The binder covers an acidic face of the nucleoid-associated protein COB02_09020, where a glycine-rich turn lies near a short helix, an aspartate-rich loop and a longer helix. Methionines provide nonpolar patches among the carboxylates. All structures and binding changes described here are computed predictions, not experimental observations.

Target sequence: MNDQMSKLLKQAQQMQTDMQDKQSRLNDMTFTGSAGGGMAEVVVDGQMNVKSVKIMPEAVDPDDVEMLEDVILAAIQEAQKKASEEKETEMSSVMGGLKIPGLF

Starting antibody Fv: VH: EVQLVQSGAEVKKPGASVKVSCKASGFDITLSTIHWVRQRPGQGLEWIGWIRAYFGYSMFDPKFQGKARITVDASISTAYLELSRLRSDDTAVYYCSRGRLDYWGQGTLVTVSS VL: AVVMTQTPLSLPVTLGQPASISCKSSQSPLNSNRDRSLNWFQQRPGQSPKRLIYLRSKRDSGVPDRFSGSGSGTDFTLKISRVEAEDLGVYYCWQRNLLPITFGQGTKLEIK

Co-folded model of the target and the binder:
């Protein structure tokens, strides 16, 4: 009983350390989304902060600015999706080593 | 002046394809957005999709994905809408428009009947 | 997809009197782009649609000042201060806040 609780606490503490290490690595990574066949490119970090936006001059149509807004949004979403998928992959490797009876 | 002139009416049988043209003048069709919109008899407007020809990129309403194709021939300043596997409920007037839907073609009636 | 709901669908009018058309969106526009997402078209009988109002309240070139657009949140209004015979036809709201572009069902403005 107390030995099972002690093992569980140790596993939880190791999981917290591993997650902090994984989060630190994600913070240093960047993820690029592109949309509109190259009209726009967006870079985000592992915390989903937008780091840069690049727009080709030929993508600018003064008579349809809303189209450019749609393309930029799609590029952001693609970049954020890549970051989210990488975060999921990193967290799965931590969770796969941890078994917590009765808590799930 | 900005003008969009469309091809004439078409009569098609179910299962056929149709290609409607939209000739642009007064602006650079490759650096502008071209939209396609339809209006079925007695009904409102439905957006089909758009193209940016410079980038070879188009987007569609999901219900037209795989059914509609939009292309541009820059050498004759003309956009095209192609619809495949036509059904009777594809009977409509088809419009091209540019940009923020500020200039419209005159419309092309496509009738699909057996 | 964003649903645009117009009321009324048929609006019988007397020439020289005001008219008002309501359009409701199923989703709020983005705060930074609210004015860009709501527009109004006019379609006269047998003609192509013509843009009247863009960015919620701005009249397109050549549109008489008797037309005005307004609204906030999800509720938008097109007003005609004094209806003239040339104003008869169908009026559509439409949005581009989120793709796909969607239109209201249309409001037919016709003589009483």
């Amino acid at each position: 009983m107390n030995d099972q609780m002690s093992k569980l606490l140790k596993q939880a503490q190791q999981m917290q350390t591993d997650m902090q290490d994984k989060q630190s690595r994600l913070n240093d990574m960047t993820f690029t989304g592109s949309a509109g066949g190259g009209m726009a490119e967006v870079v985000v970090d592992g915390q989903m902060n937008v780091k840069s936006v690049k727009i080709m001059p030929e993508a600018v149509d003064p008579d349809d600015v809303e189209m450019l807004e749609d393309v930029i949004l799609a590029a952001i979403q693609e970049a954020q999706k890549k970051a989210s998928e990488e975060k999921e992959t990193e967290m799965s490797s931590v969770m796969g080593g941890l078994k917590i009876p009765g808590l799930f | 002046e900005v003008q969009l002139v469309q091809s004439g009416a078409e009569v098609k049988k179910p299962g056929a394809s149709v290609k409607v043209s939209c000739k642009a003048s007064g602006f650079d069709i490759t650096l502008s957005t071209i939209h396609w919109v339809r209006q079925r008899p007695g009904q409102g407007l439905e957006w089909i999709g758009w193209i940016r020809a410079y980038f070879g990129y188009s987007m569609f309403d999901p219900k037209f994905q795989g059914k509609a194709r939009i292309t541009v021939d820059a050498s004759i300043s003309t956009a095209y809408l192609e619809l495949s596997r036509l059904r009777s409920d594809d009977t409509a007037v088809y419009y091209c428009s540019r940009g923020r839907l500020d200039y419209w073609g005159q419309g092309t009636l496509v009738t699909v009947s057996s | 997809a964003v649903v645009m709901t117009q009321t009324p669908l048929s609006l019988p009018v007397t020439l020289g009197q005001p008219a008002s058309i309501s359009c409701k969106s199923s989703q709020s526009p983005l705060n930074s782009n609210r004015d860009r997402s709501l527009n109004w078209f006019q379609q006269r009988p047998g003609q192509s649609p013509k843009r009247l109002i863009y960015l919620r309240s701005k009249r397109d070139s050549g549109v008489p000042d008797r037309f005005s657009g307004s609204g906030s949140g999800t509720d938008f209004t097109l007003k005609i201060s004094r209806v003239e015979a040339e104003d008869l036809g169908v009026y559509y709201c439409w949005q581009r806040n989120l793709l796909p572009i969607t239109f209201g069902q249309g409001t037919k403005l016709e003589i009483k």

Binder residues are labelled HC (heavy chain) or LC (light chain), and unlabelled residues belong to the target. Numbering runs sequentially along each chain. Each trial is built on and compared with the reference, the best design so far, which is initially the starting Fv.

## Trial 1

HC R52V+R100Y replaces two arginines. HC R52, in CDR-H2, packs against M39 and M67 and hydrogen bonds to the backbone of E58 and A59. HC R100, in CDR-H3, rests on D63 and bonds to the backbone of P62 and D63.

The pair is predicted to be deleterious. No reliable binding pose emerges, so the cause is uncertain, though valine cannot donate side-chain hydrogen bonds and both mutations remove positive charge from an acidic interface.

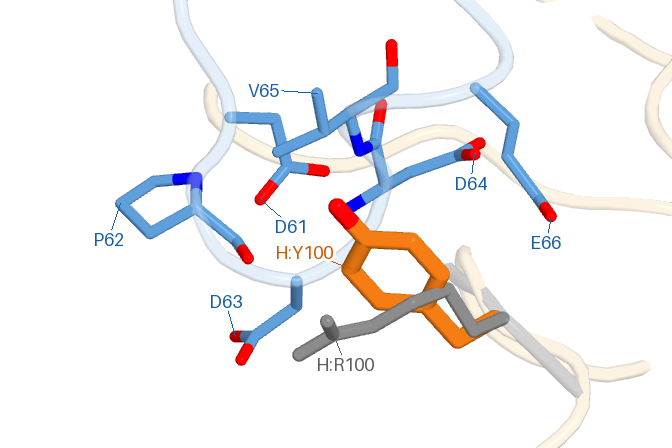
HC R100Y overlaid near target D61 to E66, with the old side chain gray, the new one orange and target residues blue. Each close-up shows one of several predicted models, with close polar atoms joined by dashes; the text counts only contacts that most of the models share.

## Trial 2

The mutations are HC Y54R+R100L. HC Y54 lies against E58 from CDR-H2, while HC R100 contacts P62 and D63.

Computed binding goes down, and the variant has no well-defined pose. Leucine may be a poor partner for the aspartate loop, or arginine a poor substitute for the ring on E58.

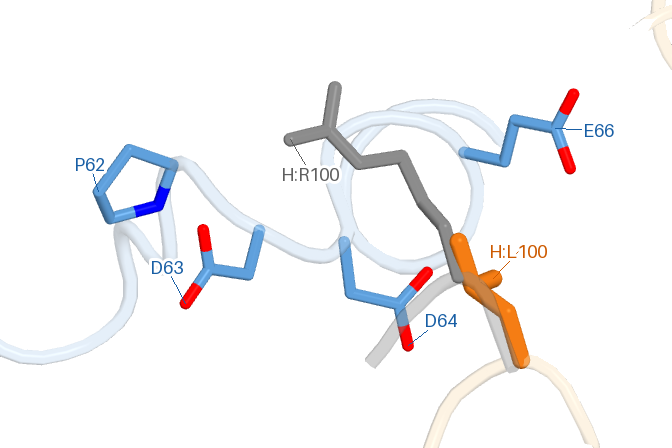
HC R100L with target P62, D63, D64 and E66.

## Trial 3

HC G99F+LC R36Q changes a CDR-H3 glycine that grazes D63 and D64, and a CDR-L1 arginine that packs against E66 and forms a salt bridge with E69.

The predicted effect is negative, with no trustworthy placement on the target. A phenyl ring may crowd the aspartate loop, and glutamine lacks the charge to complement the glutamates.

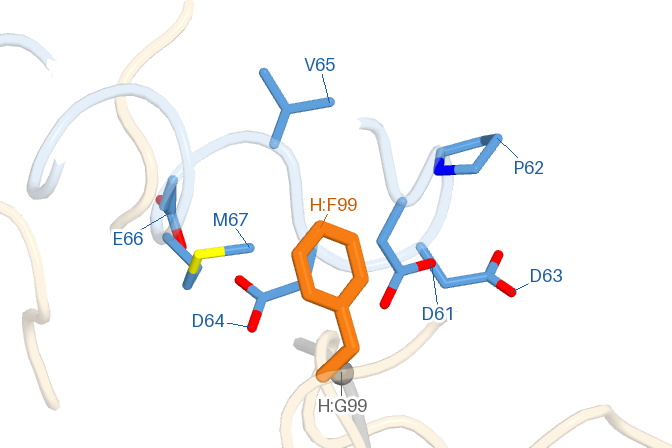
HC G99F overlaid near target D61 to M67.

## Trial 4

LC R36N+R96Y replaces the arginine paired with E69 and another in CDR-L3. LC R96 forms salt bridges with D64 and D70 and lies against E66 and M67.

This variant is predicted to bind worse, and its pose is unresolved. Taking positive charge away from a cluster of carboxylates is a plausible cause.

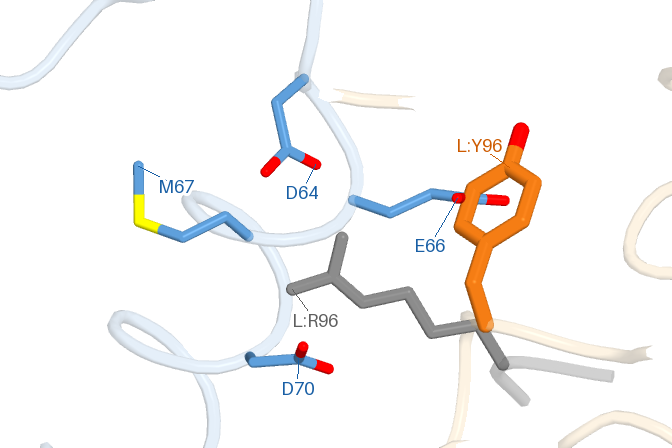
LC R96Y overlaid near target D64, E66, M67 and D70.

## Trial 5

LC N31Y+P100L alters CDR-L1 and CDR-L3. Neither original residue touches the target consistently.

Computed binding goes up sharply, and this design becomes the reference. LC Y31 only brushes Q77, and LC L100 has no lasting contact. Elsewhere, HC T33 gives up its packing on D64 and backbone bond to D61 and takes over M67 from HC R52. HC Y54 gains a hydrogen bond to E58, and HC Y57 reaches G37.

The new residues' own contacts do not explain so large a gain. They may reshape the light-chain loops and let the Fv settle differently, but neither can be credited alone.

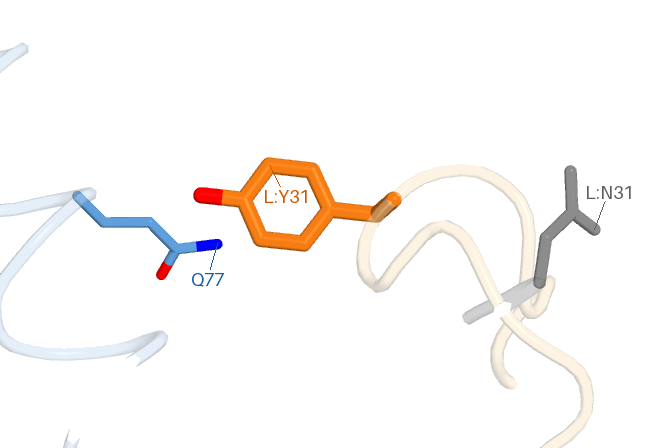
LC N31Y overlaid near target Q77.

## Trial 6

HC F55L+Y57Q removes two CDR-H2 rings. HC F55 nestles among G37, G38, M39, M56, E58 and A59, and HC Y57 covers G36 and G37.

The predicted effect is strongly negative, leaving no credible pose. Glycines expose their backbone to flat aromatic side chains, and leucine and glutamine probably cover this surface less well.

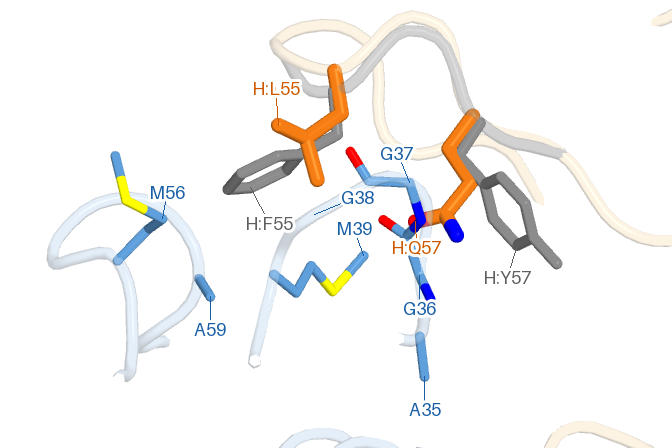
HC F55L+Y57Q overlaid near target A35 to M39, M56 and A59.

## Trial 7

HC F55R+LC R96Q changes the phenylalanine beside the glycine turn and methionines, plus the arginine that now pairs with D64 and packs against D70.

The variant is predicted to bind much worse. It adopts a different pose, in which HC R55 merely grazes E41 and LC Q96 grazes M67. The likely problem is a charge on a largely nonpolar patch, a lost charge at an acidic one, or both.

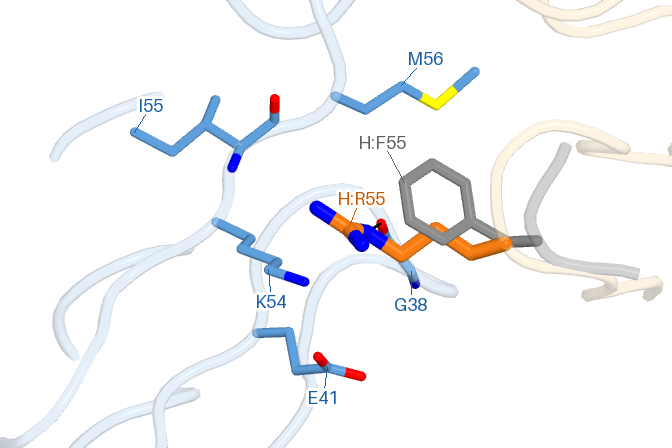
HC F55R overlaid near target G38, E41, K54, I55 and M56.

## Trial 8

In HC R52H+R100P, the first arginine touches M39 and bonds to the backbone of E58 and A59. The second lies on D63 and D64 and bonds to the D63 backbone.

The pair is predicted to be beneficial and is carried forward as the new reference. HC H52 keeps the M39 contact and the bond to E58, while HC P100 rests on D64. New interactions link HC S32 to D61 by a hydrogen bond, LC R96 to E66 by a salt bridge, and LC L99 to M67 by packing. The hydrogen bonds from HC Y54 to E58 and from the LC L98 backbone to D70 disappear.

Histidine seems to do the main job of the arginine with less flexibility. Proline may stiffen CDR-H3 in a way tyrosine and leucine cannot, though its share of the gain is unknown.

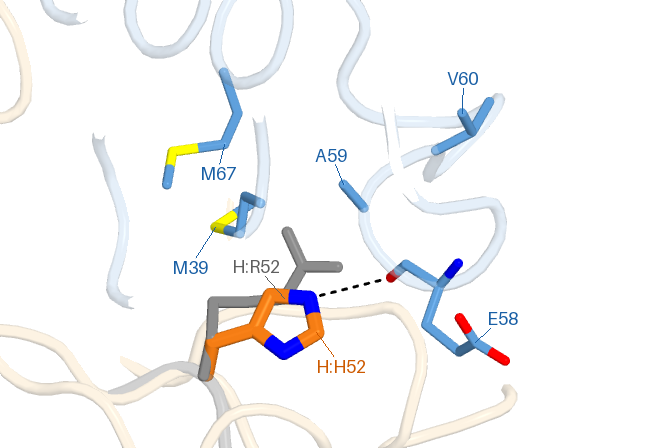
HC R52H with target M39, E58, A59, V60 and M67.

## Trial 9

HC H52N+LC D60A replaces the histidine that contacts M39 and the E58 backbone, along with a CDR-L2 aspartate that has no regular target contact.

Computed binding goes down. HC N52 still touches M39 but loses the hydrogen bond, and LC A60 stays clear of the target. Added contacts from HC W50 to M39 and from LC L98 to D70 and Q77 do not compensate. Asparagine may be too short to reach E58, although an indirect effect of LC D60A remains possible.

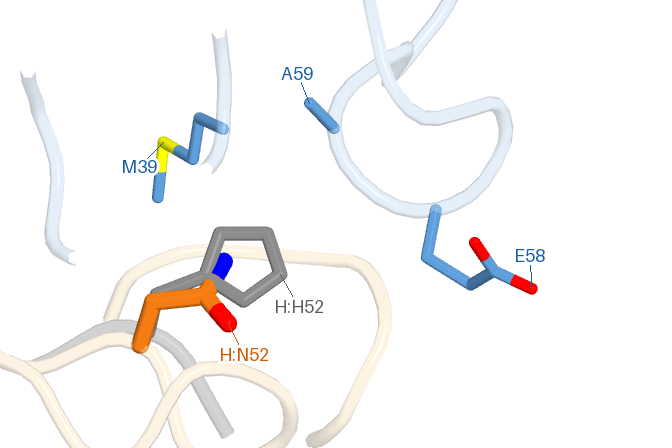
HC H52N with target M39, E58 and A59.

## Trial 10

The mutations are LC S37D+R96S. LC S37, in CDR-L1, just reaches E66, and LC R96 forms salt bridges with D64 and E66.

The pair is predicted to be highly deleterious, and no dependable pose is found. Both changes make the binder more negative opposite E66, so lost attraction and added repulsion probably combine.

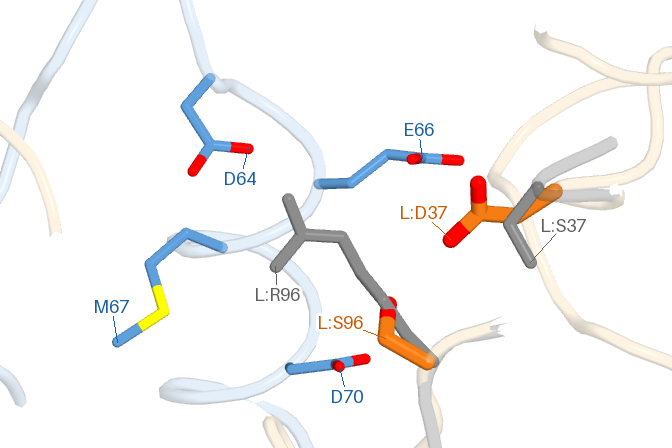
LC S37D+R96S overlaid near target D64, E66, M67 and D70.

## Trial 11

HC S32H+LC L98R changes a CDR-H1 serine hydrogen bonded to D61 and a CDR-L3 leucine that lies on L73 and A74.

The predicted effect is neutral, so the reference stays. HC H32 preserves the bond to D61, and LC R98 trades nonpolar packing for a hydrogen bond to Q77. HC W50, HC F55 and LC R96 pick up contacts with M39, G37 and M67, respectively. The exchanges appear to balance.

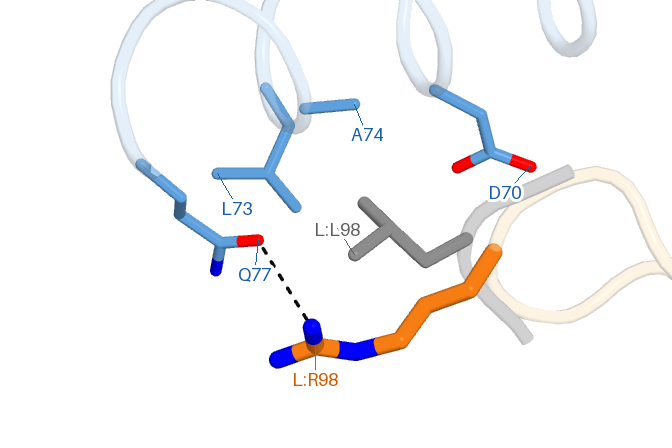
LC L98R with target D70, L73, A74 and Q77.

## Trial 12

HC G99N+LC R96G replaces the glycine that skims D64 and the arginine paired with D64 and E66.

Computed binding goes down steeply, with no convincing pose. Glycine cannot maintain the salt bridges and may loosen CDR-L3. Asparagine at HC 99, like phenylalanine earlier, may also take up room that the aspartate loop needs.

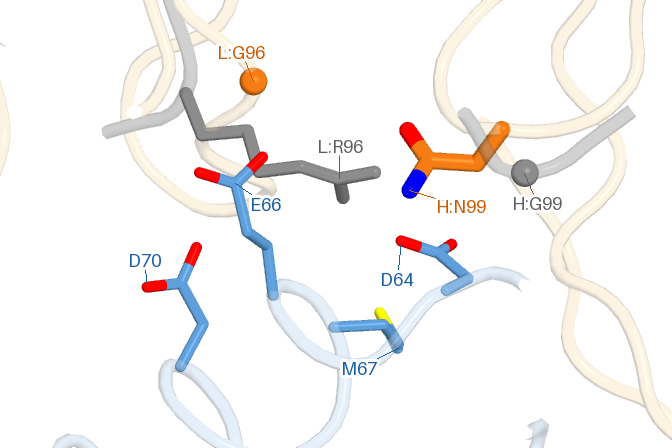
HC G99N+LC R96G overlaid near target D64, E66, M67 and D70.

## Trial 13

HC T33V+LC S37K changes a CDR-H1 threonine resting on M67 and the serine at the edge of E66.

The variant is predicted to bind about as well as the reference and is not kept. HC V33 retains the M67 contact, suggesting that the hydroxyl is dispensable here. LC K37 packs against E66 and forms a salt bridge with E69, while LC L98 gains contacts with D70 and Q77. The extra ion pair may add little because LC R36 already engages E69.

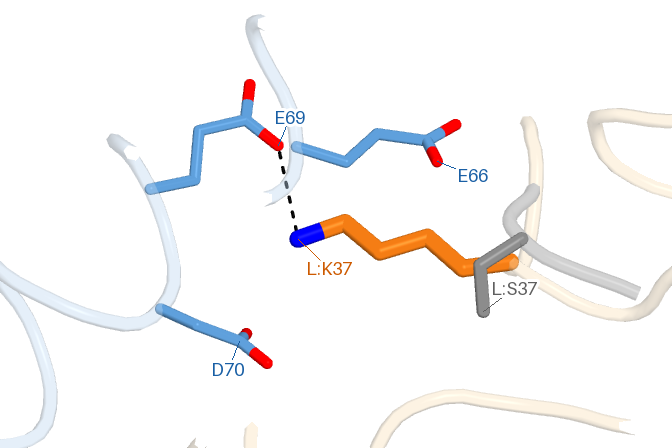
LC S37K with target E66, E69 and D70.

## Trial 14

HC P100R+LC L98E restores arginine in place of the proline on D64 and replaces the leucine on L73 and A74.

Predicted binding is much worse. HC R100 lies against D63 and D64 without a salt bridge, and LC E98 makes no stable contact. LC R96 loses its hold on E66, and LC L99 its backbone bond to D70. Glutamate probably suits this acidic helix less than leucine or arginine does, but losing the proline may also contribute.

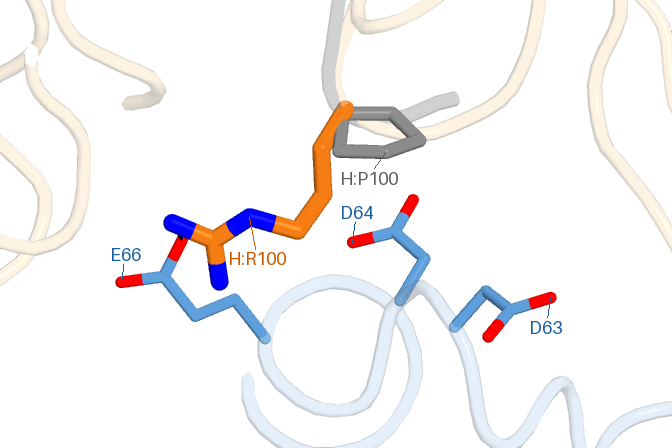
HC P100R with target D63, D64 and E66.

## Trial 15

HC H52Y+LC R36K exchanges the histidine at M39 and E58 and the arginine paired with E69.

Computed binding is essentially unchanged, and the reference stands. HC Y52 keeps the M39 contact and the bond to the E58 backbone, and takes over M67 from HC W50. LC K36 loses the salt bridge and only skims E66. HC P100 adds contact with D63, and LC R96 with M67 and D70. Tyrosine seems able to fill the role of histidine, and the E69 bridge looks expendable in this combination.

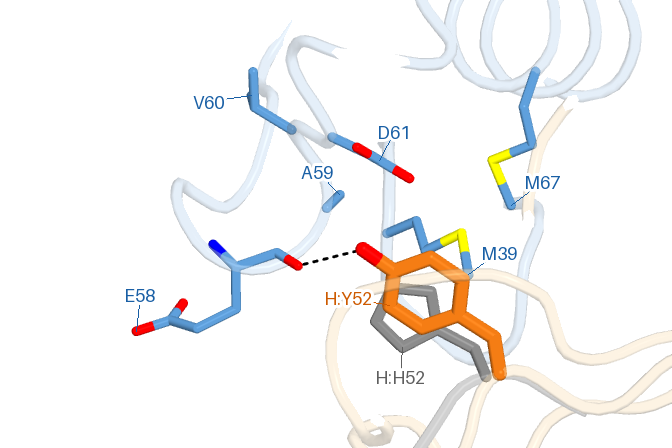
HC H52Y with target M39, E58 to D61 and M67.

## Trial 16

LC N33G+L100R alters CDR-L1 and CDR-L3 at positions with no persistent target contact.

The pair is predicted to be neutral and is not adopted. Neither new residue engages the target, although HC W50 gains contact with M39 and LC R96 with M67 and D70. Leucine therefore does not appear uniquely necessary at LC 100.

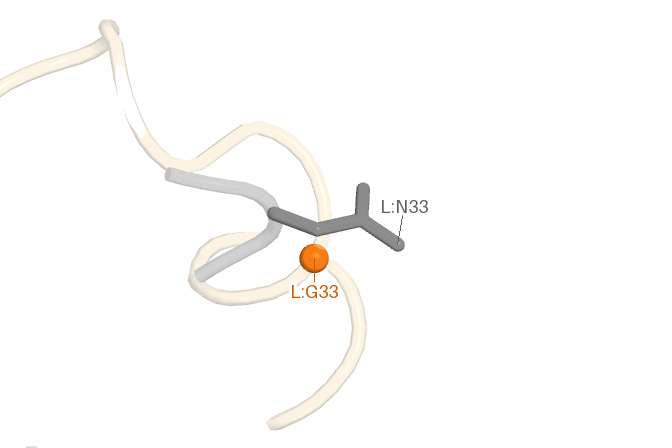
LC N33G, with no target residue close enough to draw.

## Trial 17

HC G56R+LC P29S changes a CDR-H2 glycine and a CDR-L1 proline, neither in steady contact with the target.

Predicted binding stays level, leaving the reference in place. Both new residues remain out of contact. LC R96 shifts its packing from E66 to M67 and D70, and the LC L98 backbone bonds to D70. Extra positive charge without a partner seems to offer little.

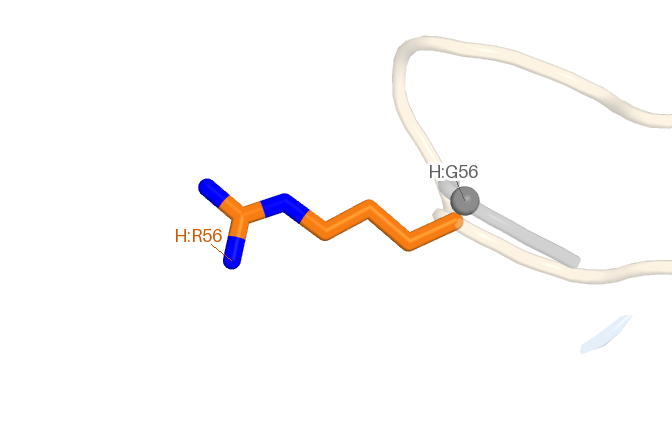
HC G56R, with no target residue near enough to show.

## The resulting design

The best design comes from trial 8 and carries HC R52H+R100P and LC N31Y+P100L. It is predicted to bind much better than the starting Fv, with moderate confidence in the modelled interface.

Final sequence: VH: EVQLVQSGAEVKKPGASVKVSCKASGFDITLSTIHWVRQRPGQGLEWIGWIHAYFGYSMFDPKFQGKARITVDASISTAYLELSRLRSDDTAVYYCSRGPLDYWGQGTLVTVSS VL: AVVMTQTPLSLPVTLGQPASISCKSSQSPLYSNRDRSLNWFQQRPGQSPKRLIYLRSKRDSGVPDRFSGSGSGTDFTLKISRVEAEDLGVYYCWQRNLLLITFGQGTKLEIK

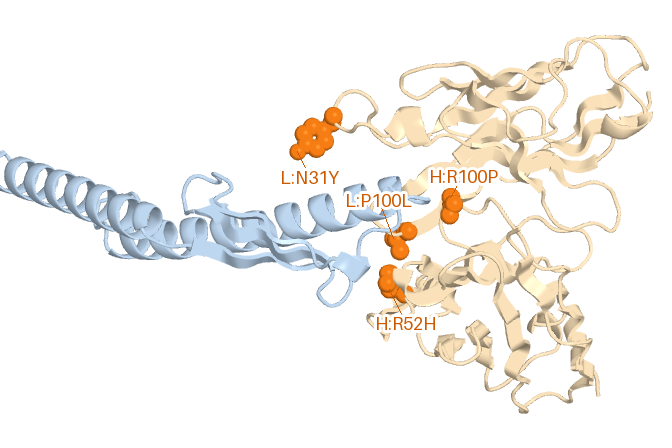
The final complex, with the target pale blue, the binder pale orange and side chains that differ from the start as orange spheres.

## What the predictions favor

Every trial pairs mutations, so preferences at single positions are inferences. Over the glycine turn and methionines, the predictions favor aromatic rings at HC 55 and HC 57. HC 52 suits a side chain such as histidine or tyrosine that packs on M39 while donating a hydrogen bond to the E58 backbone. HC W50, HC T33 and LC L99 cover M67.

On the acidic side, they favor well-placed charge, especially LC R96 at D64 and E66, since every variant replacing it is predicted to bind worse. HC R98 pairs with D63 but is never varied. The aspartate loop appears to suit a hydrogen-bond donor at HC 32, glycine at HC 99 and proline at HC 100. LC 98 accepts leucine or arginine, and LC N31Y+P100L is favored despite making little direct contact.

The changes to avoid are acidic residues at LC 37 or LC 98, loss of the rings over the glycine turn or of LC R96, short side chains at HC 52, and added bulk at HC 99. Simply adding positive charge around the edge brings no predicted gain.